Researcher: The surface in question is a helix, the loop that follows it and some neighbouring strands on 50S ribosomal protein L38e from the TACK group. The binder covering it is a nanobody, numbered sequentially along its chain.

The target sequence is: MIDRCNEMPQEIKDREEFLKKMEYAEKIIVVRRLPRYIKIKARTKRRLYTIKLYDEKEAEEILKHAKVDVIEY

The starting design is: QVQLVESGGGLVQPGGSLRLSCAASRSISGAIEAGWYRQAPGKERESVASHGLLGSTDYADSVKGRFTISRDNAKNTVYLQMNSLKPEDTAVYYCTTRWNARSDDSWGQGTQVTVSS

Predicted structure:
Amino acid sequence: MIDRCNEMPQEIKDREEFLKKMEYAEKIIVVRRLPRYIKIKARTKRRLYTIKLYDEKEAEEILKHAKVDVIEY
Amino acid sequence: QVQLVESGGGLVQPGGSLRLSCAASRSISGAIEAGWYRQAPGKERESVASHGLLGSTDYADSVKGRFTISRDNAKNTVYLQMNSLKPEDTAVYYCTTRWNARSDDSWGQGTQVTVSS
């Protein structure tokens, strides 16, 4: 079994696909690095999924679907 | 569970200002949404203003340019600054917060705002 600490993150570009992964997330993290980007990270049991966005309003619309509390770094 | 306590309501003349405060019993820094709703007698409750986790704001058309929502995470408080008040702003104002999609919205008991000459 592959150690979770060694799993590579998977970037998802499609919003609807990311929302599906977010349903299974145990941890949701948002990272703001504007003007470059905002990343939302969904940590599931198998993998860390990420989506990169450039607009705070779009990021907030995605975060409204979070089923666990959101942590901002 | 979260308790939300509104304050700052009252009687004010048309054109006046009020600042509503909503104190939360829990840290609001992770709340995905905080907002204000209002309900006038005989009317449906309506959204007035909302404040997203990352700072975006939305306002009902009827209050845009007159009301400003903000939150102070250090004080666990959501504010509604209401300027240029009109008689049609008369309502009970409710604070609401939501931490994630699975949790129910938390609601305060409301504070009365009356705009009358």
């Amino acid at each position: 079994m592959i150690d979770r600490c060694n799993e590579m993150p998977q970037e998802i570009k499609d919003r609807e696909e990311f929302l599906k992964k977010m349903e299974y997330a145990e941890k949701i993290i948002v990272v703001r690095r504007l003007p470059r980007y905002i990343k939302i990270k969904a940590r599931t049991k198998r993998r860390l999924y990420t989506i990169k966005l450039y607009d705070e309003k779009e990021a907030e619309e995605i975060l409204k679907h979070a089923k666990v509390d959101v942590i901002e770094y | 569970q979260v308790q939300l306590v509104e304050s700052g309501g009252g009687l004010v003349q048309p054109g006046g200002s009020l600042r509503l405060s909503c104190a939360a019993s829990r840290s609001i820094s992770g709340a995905i949404e905080a907002g204000w709703y209002r309900q006038a007698p005989g009317k449906e409750r309506e959204s007035v203003a909302s404040h997203g986790l990352l700072g975006s704001t939305d306002y009902a058309d009827s209050v845009k340019g007159r009301f400003t929502i903000s939150r102070d995470n250090a004080k666990n408080t959501v504010y509604l600054q209401m300027n240029s008040l009109k008689p049609e702003d008369t309502a009970v104002y409710y604070c609401t917060t939501r931490w994630n999609a699975r949790s129910d919205d938390s609601w305060g008991q409301g504070t009365q705002v009356t705009v009358s000459s």

Modeller: Every structure and binding effect discussed here is computed, and none is measured. In the starting model, CDR2 lies against the target's helix around Glu60 and reaches the strands. CDR1 touches Lys64 and Asp69, while CDR3 follows the target from His65 to Asp69.

Researcher: The first step is I32P in CDR1, where the binder's Ile32 rests against the target's Lys64. What happens?

Modeller: It comes out behind in the prediction and has no reliable pose. Proline may restrict the loop while offering less surface to the lysine's hydrocarbon stem. The starting design stays.

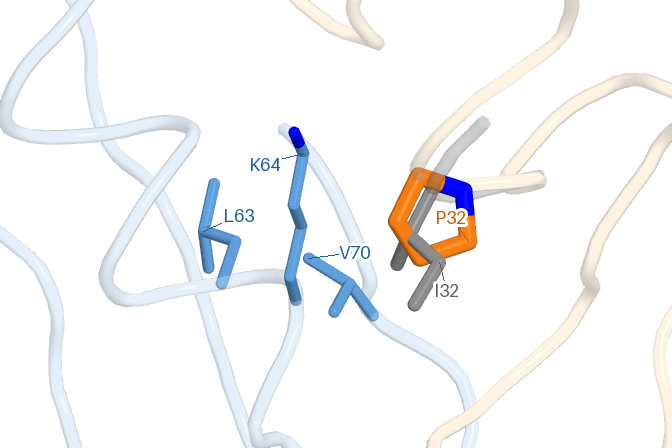
I32P near the target's Leu63, Lys64 and Val70, with the old side chain gray, the new one orange and target residues blue. Here and below, any dashes link polar atoms that lie close in one sampled model; the text goes by what most predictions agree on, which may be fewer bonds.

Researcher: What about S56V in CDR2? Ser56 hydrogen-bonds to the target's Glu60 through both backbone and side chain.

Modeller: The predicted effect is positive, making this the best design so far. Valine keeps the backbone bond and lies against the target's Glu56, Lys57 and Glu60. Covering the nonpolar stems of these charged residues seems worth more than the hydroxyl's bond.

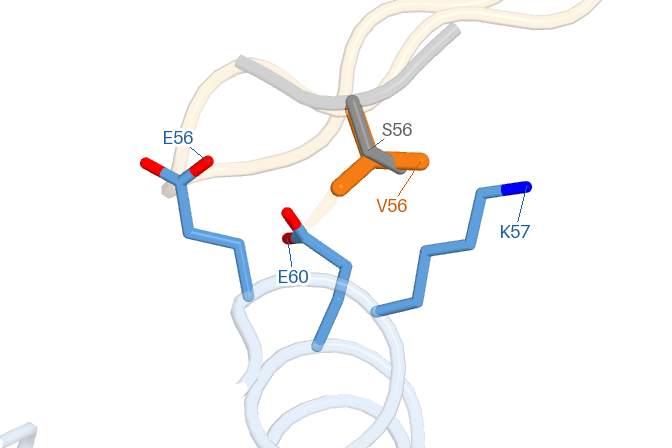
S56V beside the target's Glu56, Lys57 and Glu60.

Researcher: Next come V56S and W99V together. Val56 has those helix contacts, and Trp99 in CDR3 grazes the target's Asp69.

Modeller: The pair scores below the best design so far and is dropped. Serine trades the packing for its hydrogen bond again, and Val99 only grazes Asp69. The binder's Arg26 also loses its salt bridge to Asp69. Undoing the previous gain probably matters, but either edit could contribute.

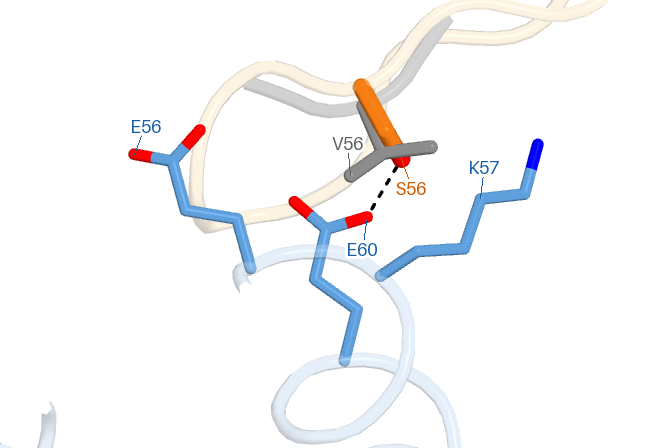
V56S with the target's Glu56, Lys57 and Glu60.

Researcher: And G30A with G52P? The binder's Gly30 in CDR1 brushes the target's Val70, and Gly52 in CDR2 brushes Glu60.

Modeller: That is a large predicted loss, with no dependable pose, so neither is kept. Glycine permits tight spaces and unusual backbone angles, which either site might need. This step cannot separate them.

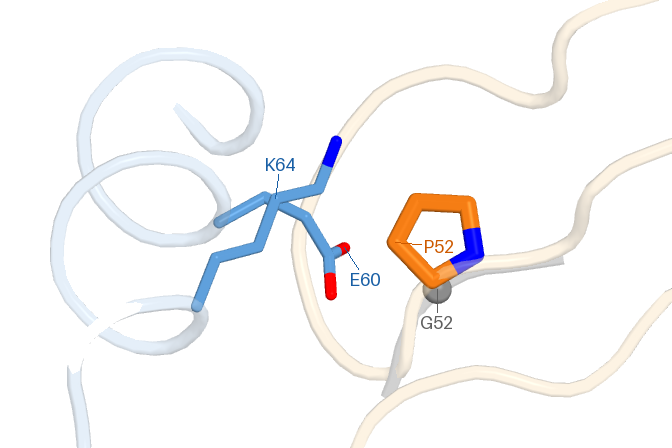
G52P laid onto the earlier design's pose, near the target's Glu60 and Lys64.

Researcher: How does V56Y fare, replacing the valine that sits on the target's Glu56, Lys57 and Glu60?

Modeller: It is expected to be a weaker binder, so valine stays. Tyrosine retains the backbone bond and the packing on Lys57 and Glu60, but misses the target's Glu56. The ring may fit this patch less closely.

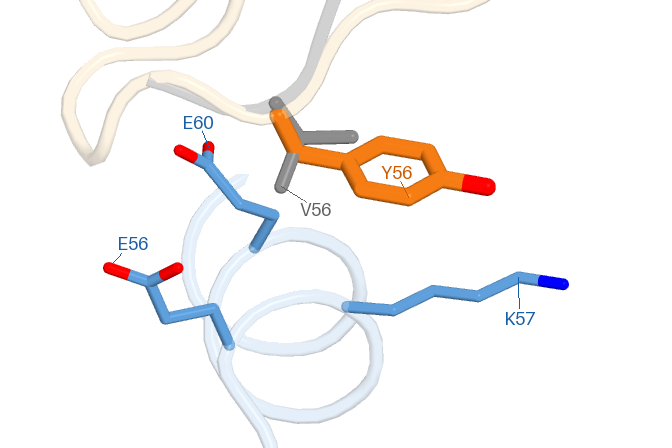
V56Y alongside the target's Glu56, Lys57 and Glu60.

Researcher: In CDR3, Ala101 touches the target's His65 and makes a backbone-to-backbone hydrogen bond with Ala66. What does A101W do?

Modeller: It comes out behind in the prediction, and alanine remains. Tryptophan keeps both interactions and adds contact with the target's Lys67, while the binder's Leu54 picks up contact with Glu56 on the helix. These contacts don't explain the loss.

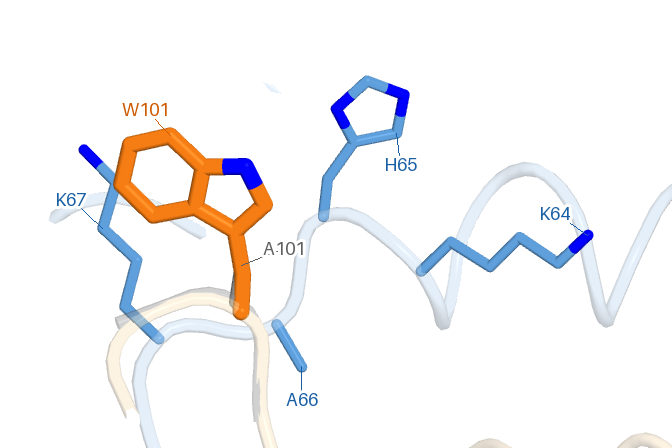
A101W with the target's Lys64, His65, Ala66 and Lys67.

Researcher: What about G52T alone, at the glycine that skims the target's Glu60?

Modeller: The predicted effect is strongly negative, and the pose is uncertain. Glycine stays. A branched side chain may crowd or reshape CDR2, where the backbones of binder residues 53 to 56 bond to Glu60.

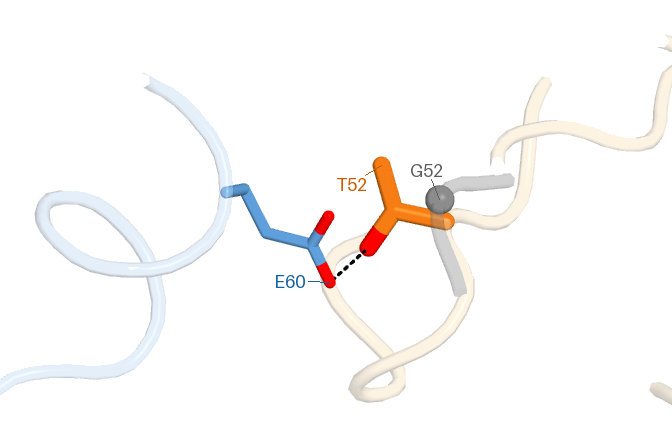
G52T near the target's Glu60.

Researcher: Then V56K, where valine contacts the target's Glu56, Lys57 and Glu60?

Modeller: This is a predicted loss and is set aside. Like tyrosine, lysine keeps Lys57, Glu60 and the backbone bond but loses the target's Glu56. No salt bridge appears despite the nearby glutamates, so compact shape seems more useful here than positive charge.

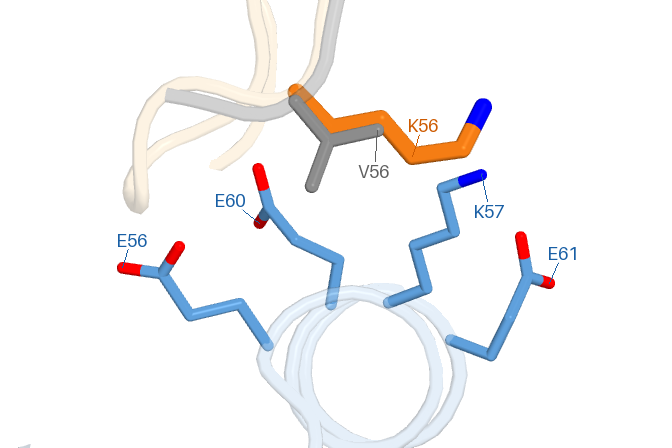
V56K among the target's Glu56, Lys57, Glu60 and Glu61.

Researcher: I32Q and V56E change the binder's contact with Lys64 and its contact with the target's Glu56, Lys57 and Glu60. What follows?

Modeller: The pair scores far below the best design so far, has no trustworthy pose and is discarded. Both edits replace hydrophobic side chains with polar ones, and the new glutamate could be repelled by the target's own. Their separate shares are unknown.

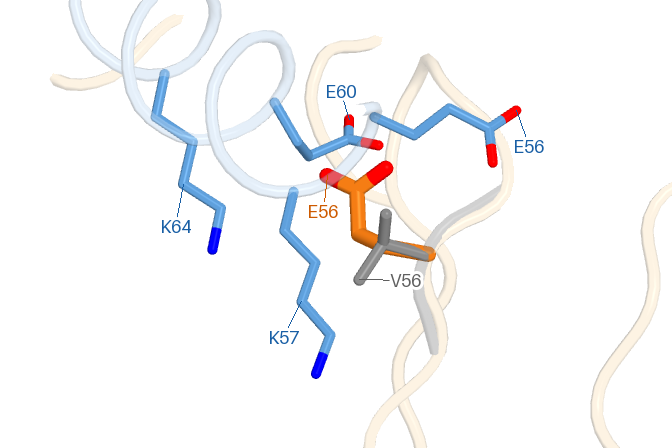
V56E laid onto the earlier design's pose, with the target's Glu56, Lys57, Glu60 and Lys64.

Researcher: What of G30N, at the binder glycine that lightly touches the target's Val70?

Modeller: It is expected to be a stronger binder and becomes the best design so far. Asparagine hydrogen-bonds to the backbone of Val70, probably giving CDR1 an extra anchor on the target's loop. So this position can accept a side chain.

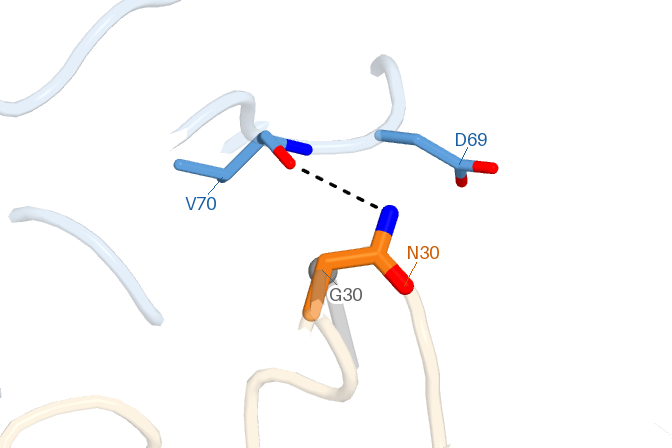
G30N beside the target's Asp69 and Val70.

Researcher: In CDR2, Leu53 leans on the target's Val70 and bonds to Glu60 through its backbone. How about L53F?

Modeller: The prediction is essentially unchanged, and leucine stays. Phenylalanine keeps both contacts and also reaches the target's Val30, Leu63 and Glu72. However, the binder's Asn30 loses its bond to Val70, and Leu54 loses contact with the target's Ala59. The gains and losses may cancel.

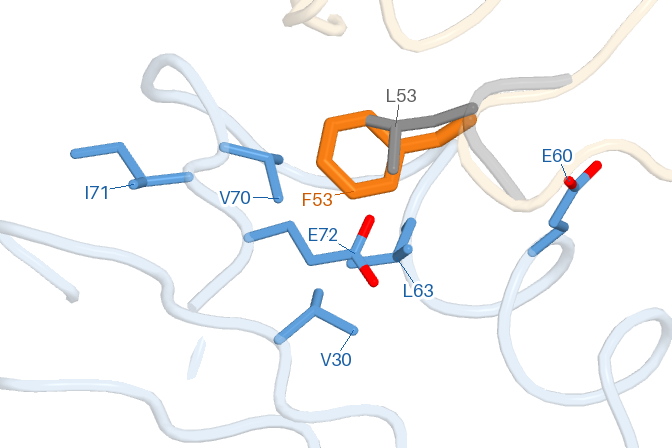
L53F with the target's Val30, Glu60, Leu63, Val70, Ile71 and Glu72.

Researcher: And G52S, where the binder's glycine has only that faint contact with the target's Glu60?

Modeller: It falls far behind in the prediction, with no settled pose, and is not kept. Even a small side chain is costly, which suggests that CDR2 needs glycine's flexibility or lack of bulk here.

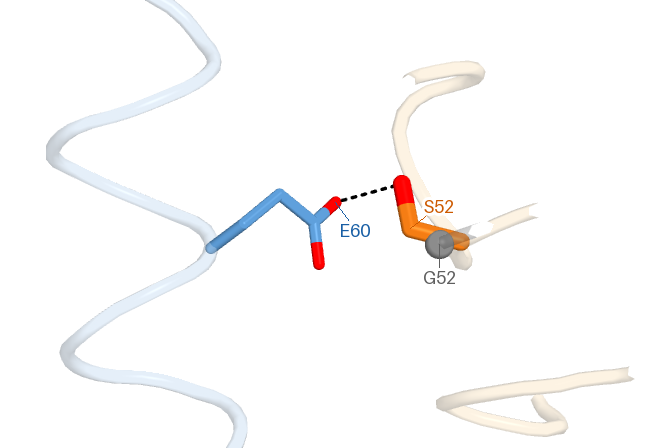
G52S near the target's Glu60.

Researcher: The binder's Ile32 now touches both Lys64 and Val70 on the target. What does I32D give?

Modeller: A large predicted loss, without a reliable pose, so isoleucine stays. Aspartate might seem a natural partner for lysine, but this site probably calls for nonpolar contact with the lysine's stem and the valine.

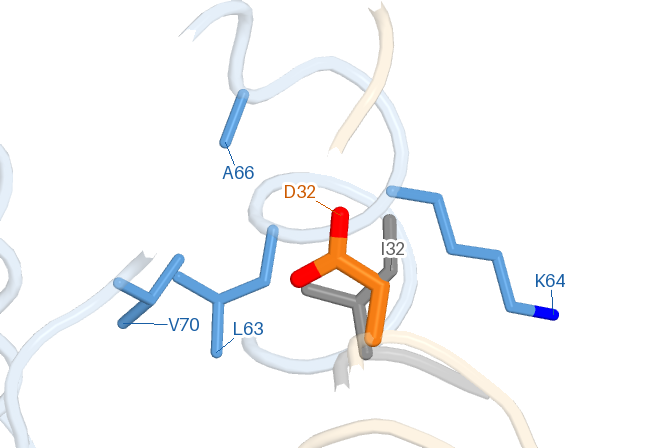
I32D laid onto the earlier design's pose, near the target's Leu63, Lys64, Ala66 and Val70.

Researcher: And I32Y, replacing the same isoleucine against the target's Lys64 and Val70?

Modeller: It scores far below the best design so far and is dropped. Tyrosine still meets Lys64 but no longer Val70. Taken with proline and aspartate, this suggests that isoleucine's shape matters as well as its hydrophobicity.

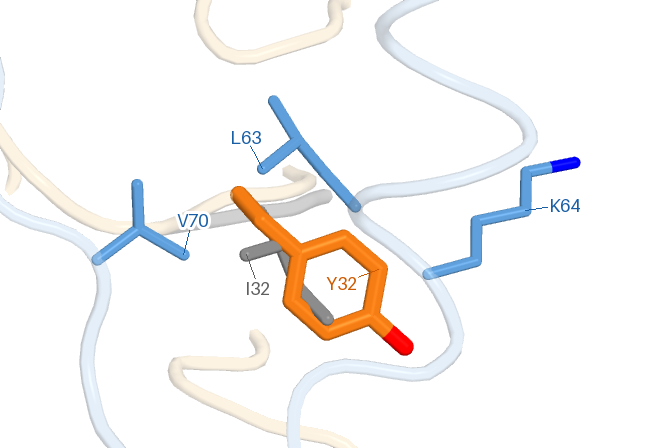
I32Y with the target's Leu63, Lys64 and Val70.

Researcher: What happens with N30I, given that the binder's Asn30 bonds to the backbone of the target's Val70?

Modeller: The predicted effect is negative, so asparagine remains. Isoleucine rests against the target's Asp69, but its side chain cannot form a hydrogen bond. The binder's Arg102 also loses a bond to the backbone of Lys67. This site appears to prefer a polar partner.

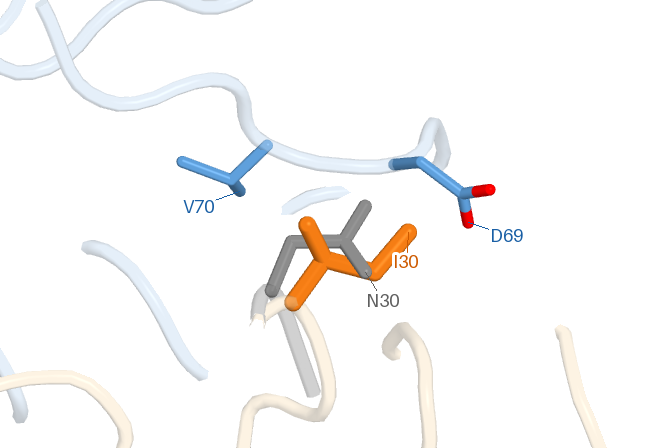
N30I beside the target's Asp69 and Val70.

Researcher: Now L53I with D104P. Leu53 contacts the target's Val70 and bonds to Glu60, while Asp104 in CDR3 has no lasting target contact.

Modeller: Together they come out ahead in the prediction, and both enter the best design so far. Ile53 keeps leucine's contacts, Pro104 makes no steady ones, and the binder's Leu54 now reaches the target's Ile38. Isoleucine may adjust CDR2, or proline may stiffen CDR3, but neither can be credited alone.

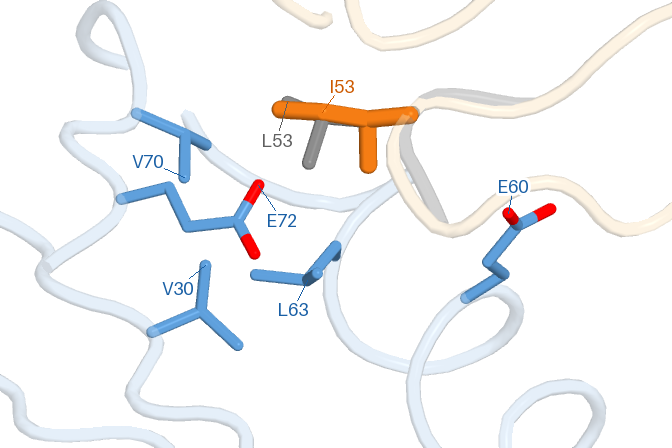
L53I with the target's Val30, Glu60, Leu63, Val70 and Glu72.

Researcher: What about R98K and W99A in CDR3? Arg98 has no consistent target contact, and Trp99 just brushes the target's Asp69.

Modeller: That is a predicted loss, and the pair is dropped. Lys98 makes no steady contact and Ala99 still brushes Asp69, but the binder's Arg26 loses its salt bridge, and Leu54 loses the target's Ile38 and Glu56. The bridge also disappears in the step containing W99V, so tryptophan may support the interface indirectly.

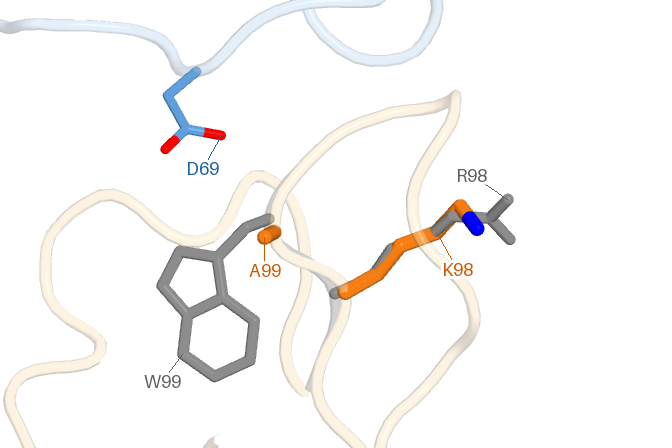
W99A and R98K, with the target's Asp69.

Researcher: And R98K by itself, at that arginine with no steady hold on the target?

Modeller: It scores about level with the best design so far, so arginine stays. Lysine makes no lasting contact either. This points to W99A as the likely source of the previous loss.

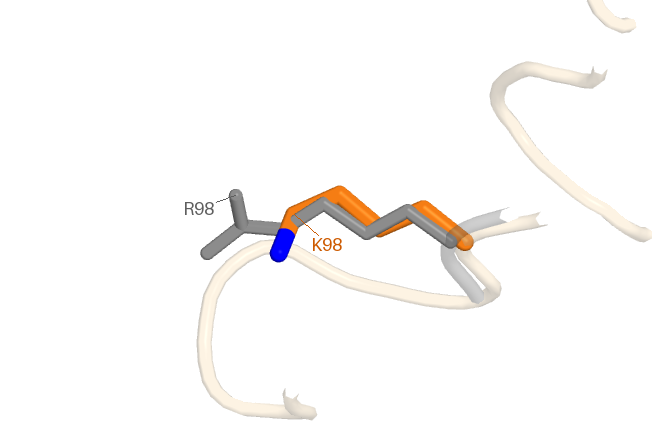
R98K, with no target residue close enough to be drawn.

Researcher: Which design is best overall?

Modeller: The one carrying G30N, L53I, S56V and D104P. It has a confidently modelled interface and is expected to be a much stronger binder than the start.

Its sequence is: QVQLVESGGGLVQPGGSLRLSCAASRSISNAIEAGWYRQAPGKERESVASHGILGVTDYADSVKGRFTISRDNAKNTVYLQMNSLKPEDTAVYYCTTRWNARSPDSWGQGTQVTVSS

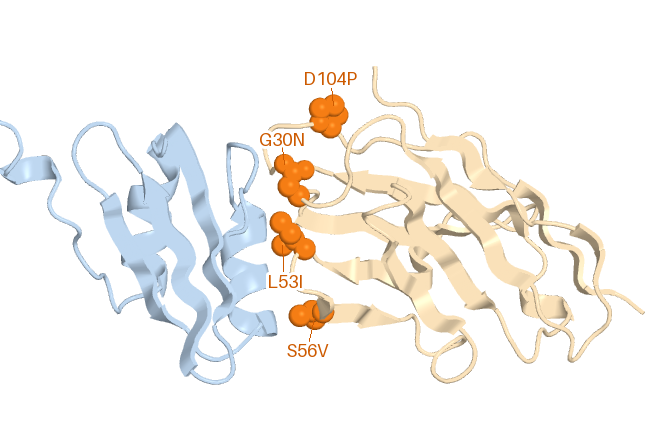
The final complex, with the target pale blue, the binder pale orange and side chains that differ from the start as orange spheres.

Researcher: What does this target want from a binder?

Modeller: The predictions favor a CDR2 whose backbone bonds to the target's Glu60, with glycine at binder position 52 and compact valine at 56. Position 53 accommodates leucine, isoleucine or phenylalanine against Val70. The binder's Leu54, never varied, spans the target's Val30, Arg32 and Ile38 and the adjoining helix.

In CDR1, they favor isoleucine at 32 against the target's Lys64, asparagine at 30 for the Val70 backbone, and an intact salt bridge from Arg26 to Asp69. In CDR3, Asn100, Ala101 and Arg102 hold the target's stretch from His65 to Asp69, and Trp99 seems worth keeping despite its slight contact.

They disfavor replacing the binder's Gly52, putting proline, aspartate or tyrosine at 32, using a hydrophobic isoleucine at 30, and adding tyrosine or lysine at 56 or tryptophan at 101. On this charged surface, close nonpolar fit and backbone hydrogen bonds appear more useful than added bulk or charge.